A binder for this site on the bacterial gamma-butyrobetaine hydroxylase-like N-terminal domain-containing protein faces a mixed chemical problem. It must satisfy the backbone hydrogen-bonding groups of an exposed β-strand, cover the nonpolar surface beside it, and accommodate the polar and charged side chains around both.

Target sequence: MEKHIPVEINHVKAQRLVRITWDDGHVGDYPLEHLRGYCPCALCQGHDAALGTKFISVPGVGLQTIAPVGNYAVEFHWQDGHSTGIYSYDYLRSLCPCAACVSEQESE

Starting minibinder, 64 residues: EITVTGRKEDGTYFFEFRVGDNLFIIPANKNDYEKIIERMREKLSEKDFREMLRKFKKVWDEIQ

The two are predicted to dock like this:
């Protein structure tokens, strides 16, 4: 399984999304509510990680900044004060909502 | 106003470019200097690119 590394992470404030360009040339546009809703931290997912990733709706969420965690992940610092989720690059790639990625999942 | 910051962690770099309302984060290594410049040239007006380039060169030199 090929690991992918982002070469750019862009907060496009006017469009309320984070755009990630990957080392294979793929580009994913992640709406802020999508990222916030799939926050992987224990508070958002509950203490039972065996149930998989749970989506939480936070309409109108704003992003303050993006901070590195080592060389493998980022934290998103949300304007509601939430910042405890560590989004690995692998996790972000798995969350990509672009039509091509969604289409490929449906074709399989 | 254009703001450029950078940090080095575990042999990797994390550059932050704030341009107007947009934030560009570029994870990088020591070999990516020219790649970063080319990437930002594609995103910015000529005027903004010149200011970004001046600031980025300073930050890059400081964190080597």
């Amino acid at each position: 399984m090929e690991k992918h590394i982002p070469v750019e992470i862009n907060h496009v404030k006017a469009q309320r999304l984070v755009r990630i360009t990957w080392d294979d040339g793929h580009v994913g546009d992640y709406p802020l509510e999508h990222l916030r809703g799939y926050c992987p931290c224990a508070l958002c997912q509950g203490h039972d990680a065996a149930l998989g990733t749970k989506f939480i709706s936070v309409p109108g969420v704003g992003l303050q900044t993006i901070a590195p965690v080592g060389n493998y992940a980022v934290e998103f610092h949300w304007q509601d004060g939430h910042s405890t989720g560590i989004y690995s690059y692998d996790y972000l790639r798995s969350l990509c909502p672009c039509a091509a990625c969604v289409s490929e999942q449906e074709s399989e | 106003e254009i703001t450029v910051t950078g940090r080095k962690e575990d042999g990797t770099y994390f550059f932050e470019f704030r341009v107007g309302d947009n934030l560009f984060i570029i994870p990088a290594n020591k070999n990516d200097y020219e790649k970063i410049i080319e990437r930002m040239r594609e995103k910015l007006s000529e005027k903004d690119f010149r200011e970004m380039l001046r600031k980025f060169k300073k930050v890059w030199d400081e964190i080597q």

In the starting design, binder strand 3 pairs with the target through backbone hydrogen bonds from L23 to target H11 and from I25 to target I9. Strands 1 and 2 lie against target P68, G70, N71 and V74, while helix 1 reaches target V7 and E8. All structures and effects described here come from computation, not experiment. Each design is compared with its parent, the best design up to that point.

## Design 1: V19A

V19A leaves predicted binding essentially unchanged and is not retained. Neither valine nor alanine at this strand 2 position makes a stable contact with the target, which probably explains the indifference.

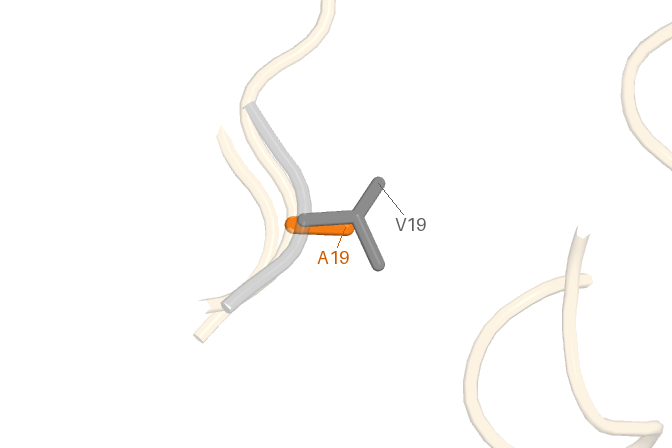
V19A is shown with the old side chain gray and the new one orange; target residues, blue in close-ups, are too distant to appear here. Only one of the repeated predictions is pictured each time, with dashes for its possible hydrogen bonds; a bond that most other predictions lack is treated as absent in the text.

## Design 2: E9I

The E9I design is predicted to bind more tightly and becomes the parent. Glutamate at this strand 1 position touches target G70, whereas isoleucine also reaches target P68. A branched hydrocarbon plausibly suits the proline ring and glycine backbone better than a carboxylate, which is costly to remove from water.

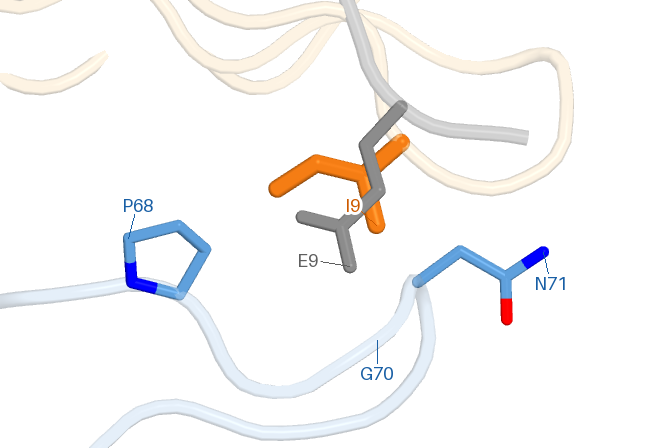
E9I is shown with target P68, G70 and N71.

## Design 3: I26W

I26W is predicted to be severely damaging and is discarded. Isoleucine on strand 3 only grazes target V7, while tryptophan presses against target E8. Binder R39 loses its salt bridge to E8, and binder P27 leaves V7, suggesting that the bulky ring displaces neighbouring interactions.

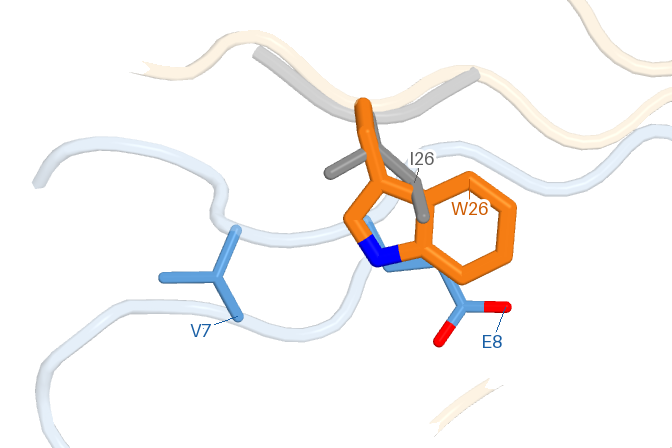
I26W is shown with target V7 and E8.

## Design 4: L23E

With L23E, predicted binding is reduced, so the parent stands. Glutamate keeps the strand 3 backbone bond to target H11 but loses leucine's packing against target H11, T65 and I66. Hydrogen bonds from binder E16 and R18 to T65 also disappear. A charged group appears poorly suited to covering the nonpolar I66.

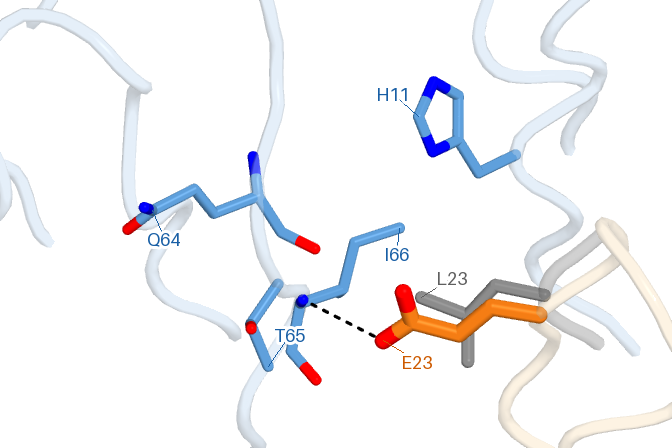
L23E is shown with target H11, Q64, T65 and I66.

## Design 5: E16H and K43L

Combining E16H and K43L greatly reduces predicted binding, and neither is kept. On strand 2, histidine trades a hydrogen bond to target T65 for one to the backbone of target I66. On helix 1, leucine cannot replace lysine's salt bridge to target E8. Binder F14, L23 and I25 also lose some packing, and the cost cannot be assigned to either mutation alone.

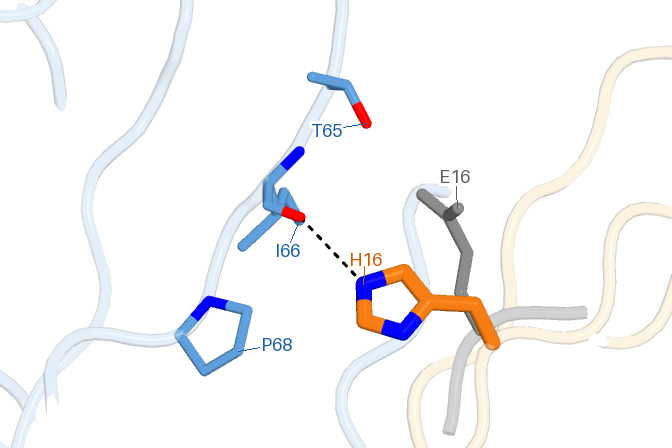
E16H is shown with target T65, I66 and P68.

## Design 6: I26E

The I26E design is predicted to bind far more weakly and is dropped. The parent's isoleucine only brushes target V7, and the variant cannot be placed reliably on the target, so contacts offer no explanation. Repulsion from nearby target E8 is one possibility.

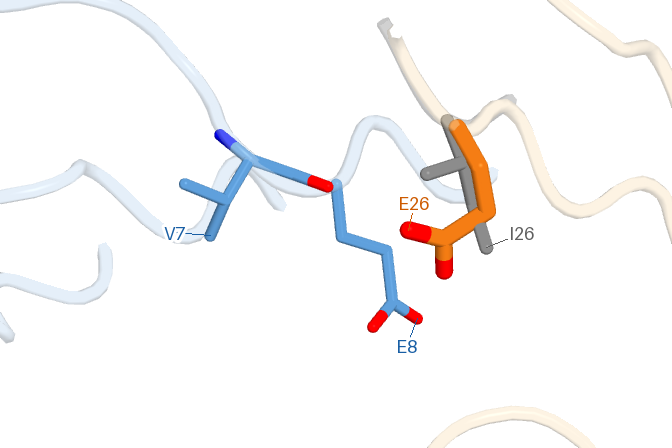
I26E is overlaid on the parent's pose beside target V7 and E8.

## Design 7: F14I

F14I is predicted to be tolerated, but brings no gain and is not adopted. Isoleucine on strand 2 keeps contact with target P68, gives up target A67 and V74, and picks up target N71. Binder I9 and T12 form new interactions with N71, which may offset the lost aromatic packing.

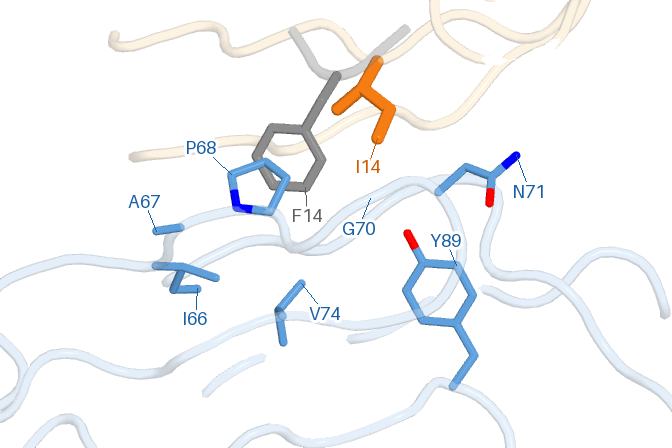
F14I is shown with target residues including A67, P68, N71 and V74.

## Design 8: I26A

Predicted binding is about the same after I26A, and the parent is kept. Alanine, like isoleucine, only skims target V7, although binder P27 loses its contact there. Position 26 thus seems to contribute little directly, while remaining sensitive to bulk or negative charge.

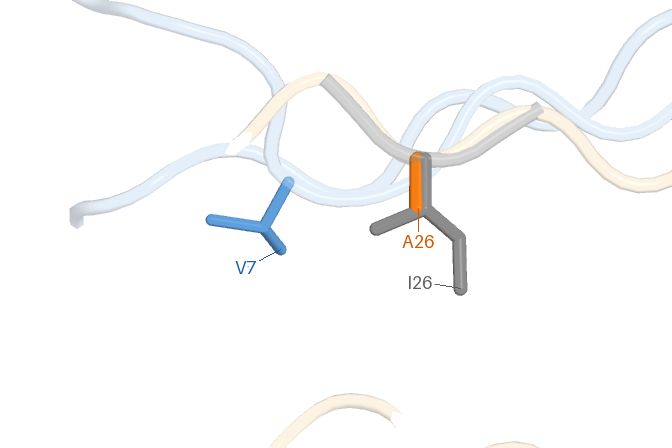
I26A is shown with target V7.

## Design 9: D10K and R18F

Together, D10K and R18F are predicted to be damaging and are set aside. In the loop, lysine loses the backbone hydrogen bond and most of the contact that D10 makes with target N71. On strand 2, phenylalanine cannot reproduce arginine's hydrogen bond to target T65, and binder E16 loses its bond there too. Either mutation could be responsible.

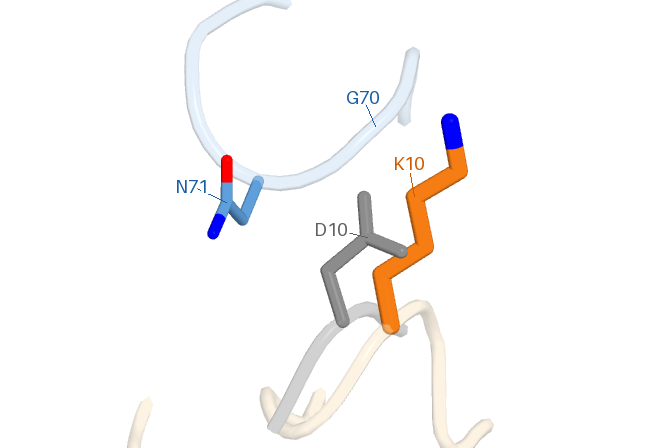
D10K is shown with target G70 and N71.

## Design 10: F14W and P27L

F14W with P27L improves predicted binding, and both pass into the new parent. Tryptophan keeps phenylalanine's contacts with target A67, P68 and V74 and extends to target I9 and I66. On strand 3, leucine exchanges proline's packing against target P6 and V7 for contacts with target I9 and Y89, and forms a backbone hydrogen bond with V7.

Unlike proline, leucine has an amide hydrogen, which plausibly lets the strand pairing lengthen while the larger ring at position 14 buries more nonpolar surface. Binder N22 also gains contacts with target V12 and K13, although binder E16 loses its bond to target T65. The contributions of the two mutations cannot be separated.

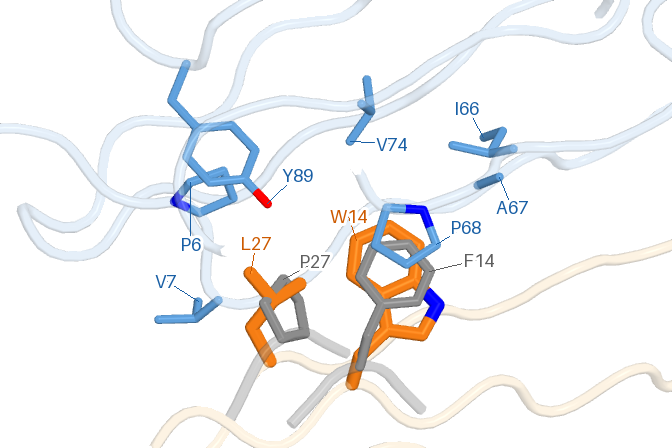
F14W and P27L are shown with target P6, V7, I66, A67, P68, V74 and Y89.

## Design 11: D21Y and F24Y

The pair D21Y and F24Y is predicted to be neutral and is not carried forward. Loop position 21 still rests against target K13, and strand 3 position 24 against target N10. The tyrosines find no additional partners, consistent with the lack of change.

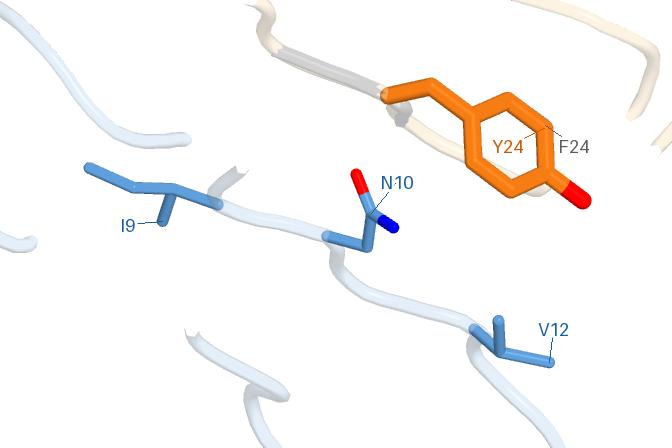
F24Y is shown with target I9, N10 and V12.

## Design 12: W14H and I25T

Predicted binding falls sharply with W14H and I25T, so the parent remains. Binder W14 and I25 both cover target I9 and I66, but the variant has no reliable bound arrangement to compare. Smaller, more polar side chains may undermine this hydrophobic centre, though their separate effects are unknown.

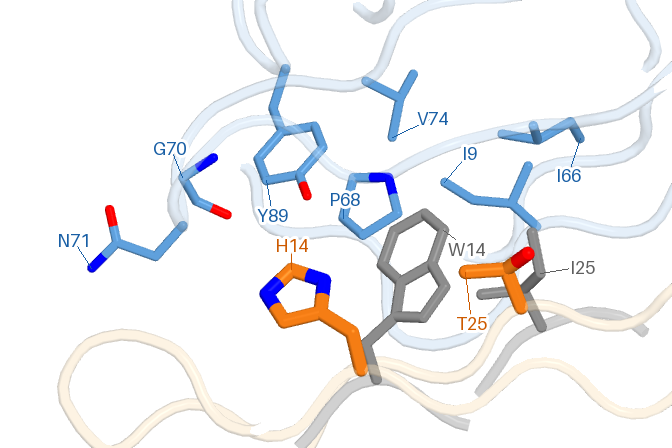
W14H and I25T are shown with target residues including I9, I66, P68 and V74.

## Design 13: L23T and I26L

The design carrying L23T and I26L is predicted to bind much more weakly and is rejected. Threonine keeps the backbone bond to target H11 but loses target I66, while L26 leans against target E8. Binder R18 and N22 lose their hydrogen bonds to the target. Uncovering I66 is a plausible cause, but crowding at position 26 may contribute.

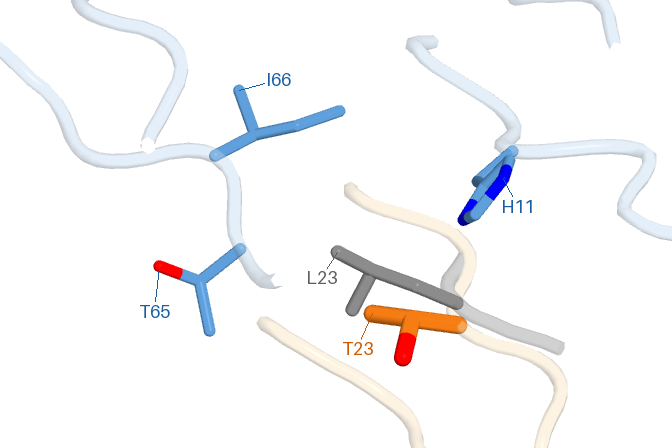
L23T is shown with target H11, T65 and I66.

## Design 14: L23M

L23M reduces predicted binding and is not kept. Methionine preserves both the backbone bond to target H11 and the contact with target I66, so its own contacts do not explain the result. Neighbouring binder D21 and N22 lose their hold on the target's V12–K13 segment, suggesting that leucine's shape helps seat this end of the strand.

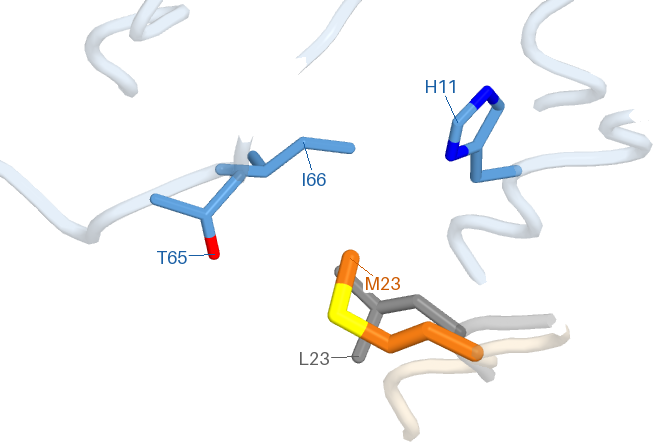
L23M is shown with target H11, T65 and I66.

## Design 15: L23S and I25L

L23S with I25L is predicted to be highly damaging, and the parent is unchanged. Serine loses both the backbone bond to target H11 and the contact with target I66, merely brushing target N10. L25 still pairs with target I9 and covers I9 and I66. The contacts point to serine as the likelier cause, although neither mutation is tested alone.

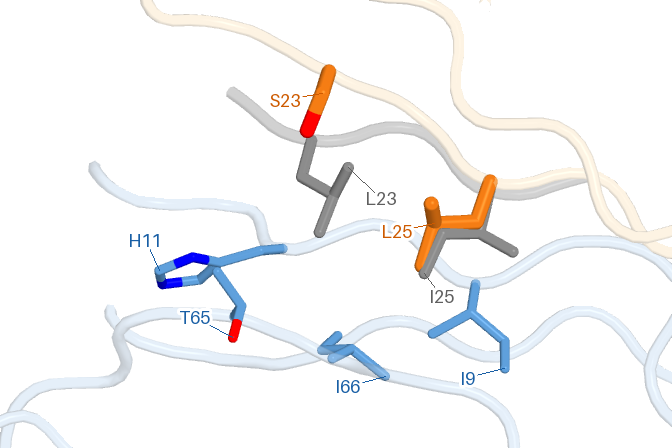
I25L and L23S are shown with target I9, H11, T65 and I66.

## Design 16: R39V

R39V leaves predicted binding about level and is not adopted. Valine on helix 1 still touches target E8 but cannot form arginine's salt bridge. That bridge appears dispensable, perhaps because binder K43 also pairs with E8.

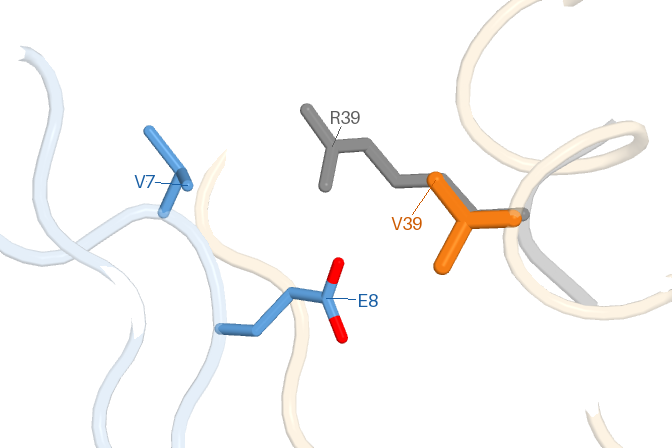
R39V is shown with target V7 and E8.

## Design 17: R18E

The R18E design is predicted to bind more weakly, so arginine stays. Glutamate loses the hydrogen bond to target T65 and makes no lasting contact of its own, while binder D21 and N22 lose contacts around target K13. Either the shorter reach or the reversed charge could account for this.

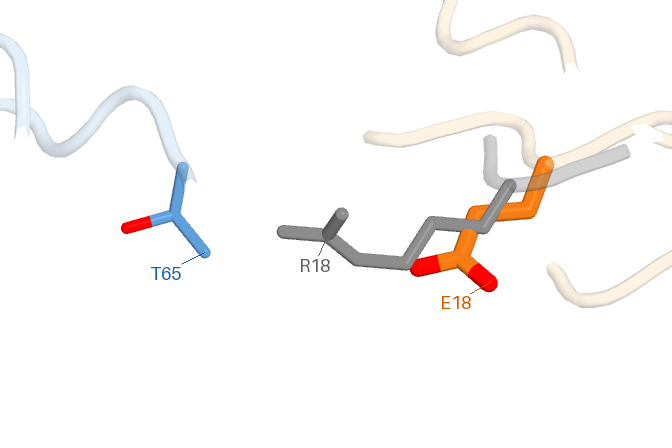
R18E is shown with target T65.

## Design 18: R18N

With R18N, predicted binding is reduced, and the mutation is discarded. The hydrogen bond to target T65 is again absent, as are the contacts of binder N22 with target V12 and K13. Because asparagine is neutral, the common cause is more likely the loss of arginine's long, positive hydrogen-bond donor than the addition of negative charge.

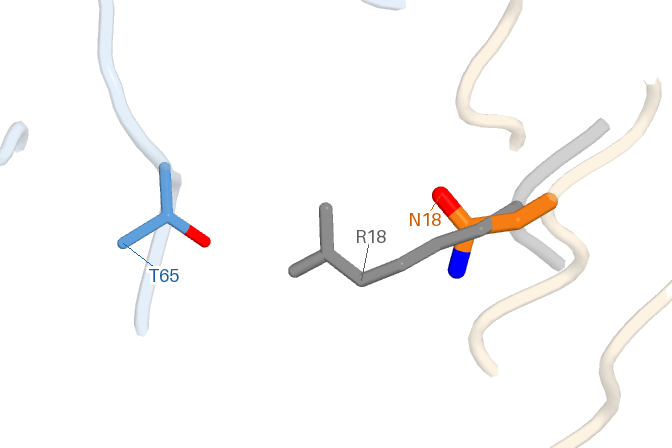
R18N is shown with target T65.

## The final design and the target's preferences

The best design overall is design 10, which carries E9I, F14W and P27L. It is predicted to bind far more tightly than the starting minibinder, and its interface is modelled with confidence.

Final sequence: EITVTGRKIDGTYWFEFRVGDNLFIILANKNDYEKIIERMREKLSEKDFREMLRKFKKVWDEIQ

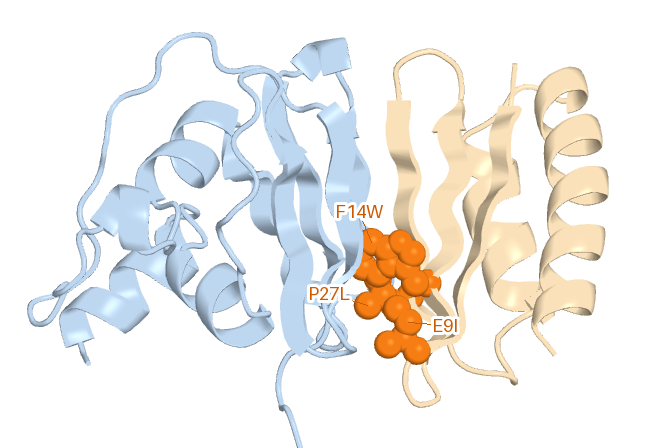
The final complex is shown with the target pale blue, the binder pale orange, and the side chains introduced by E9I, F14W and P27L as orange spheres.

The predictions favor a binder strand whose positions 23, 25 and 27 pair with the backbone of target H11, I9 and V7. Their side chains should be aliphatic, covering target I9, I66 and Y89: leucine at 23, isoleucine at 25 and leucine at 27, the last favored jointly with tryptophan at 14. Isoleucine at binder position 9 extends this nonpolar cover over target P68 and G70.

At the rim, the predictions favor arginine at 18 for target T65 and are consistent with keeping a positive partner, such as K43, for target E8. They disfavor tryptophan or glutamate at 26, replacement of L23 even by methionine, loss of R18, and smaller polar side chains at 14 and 25 together.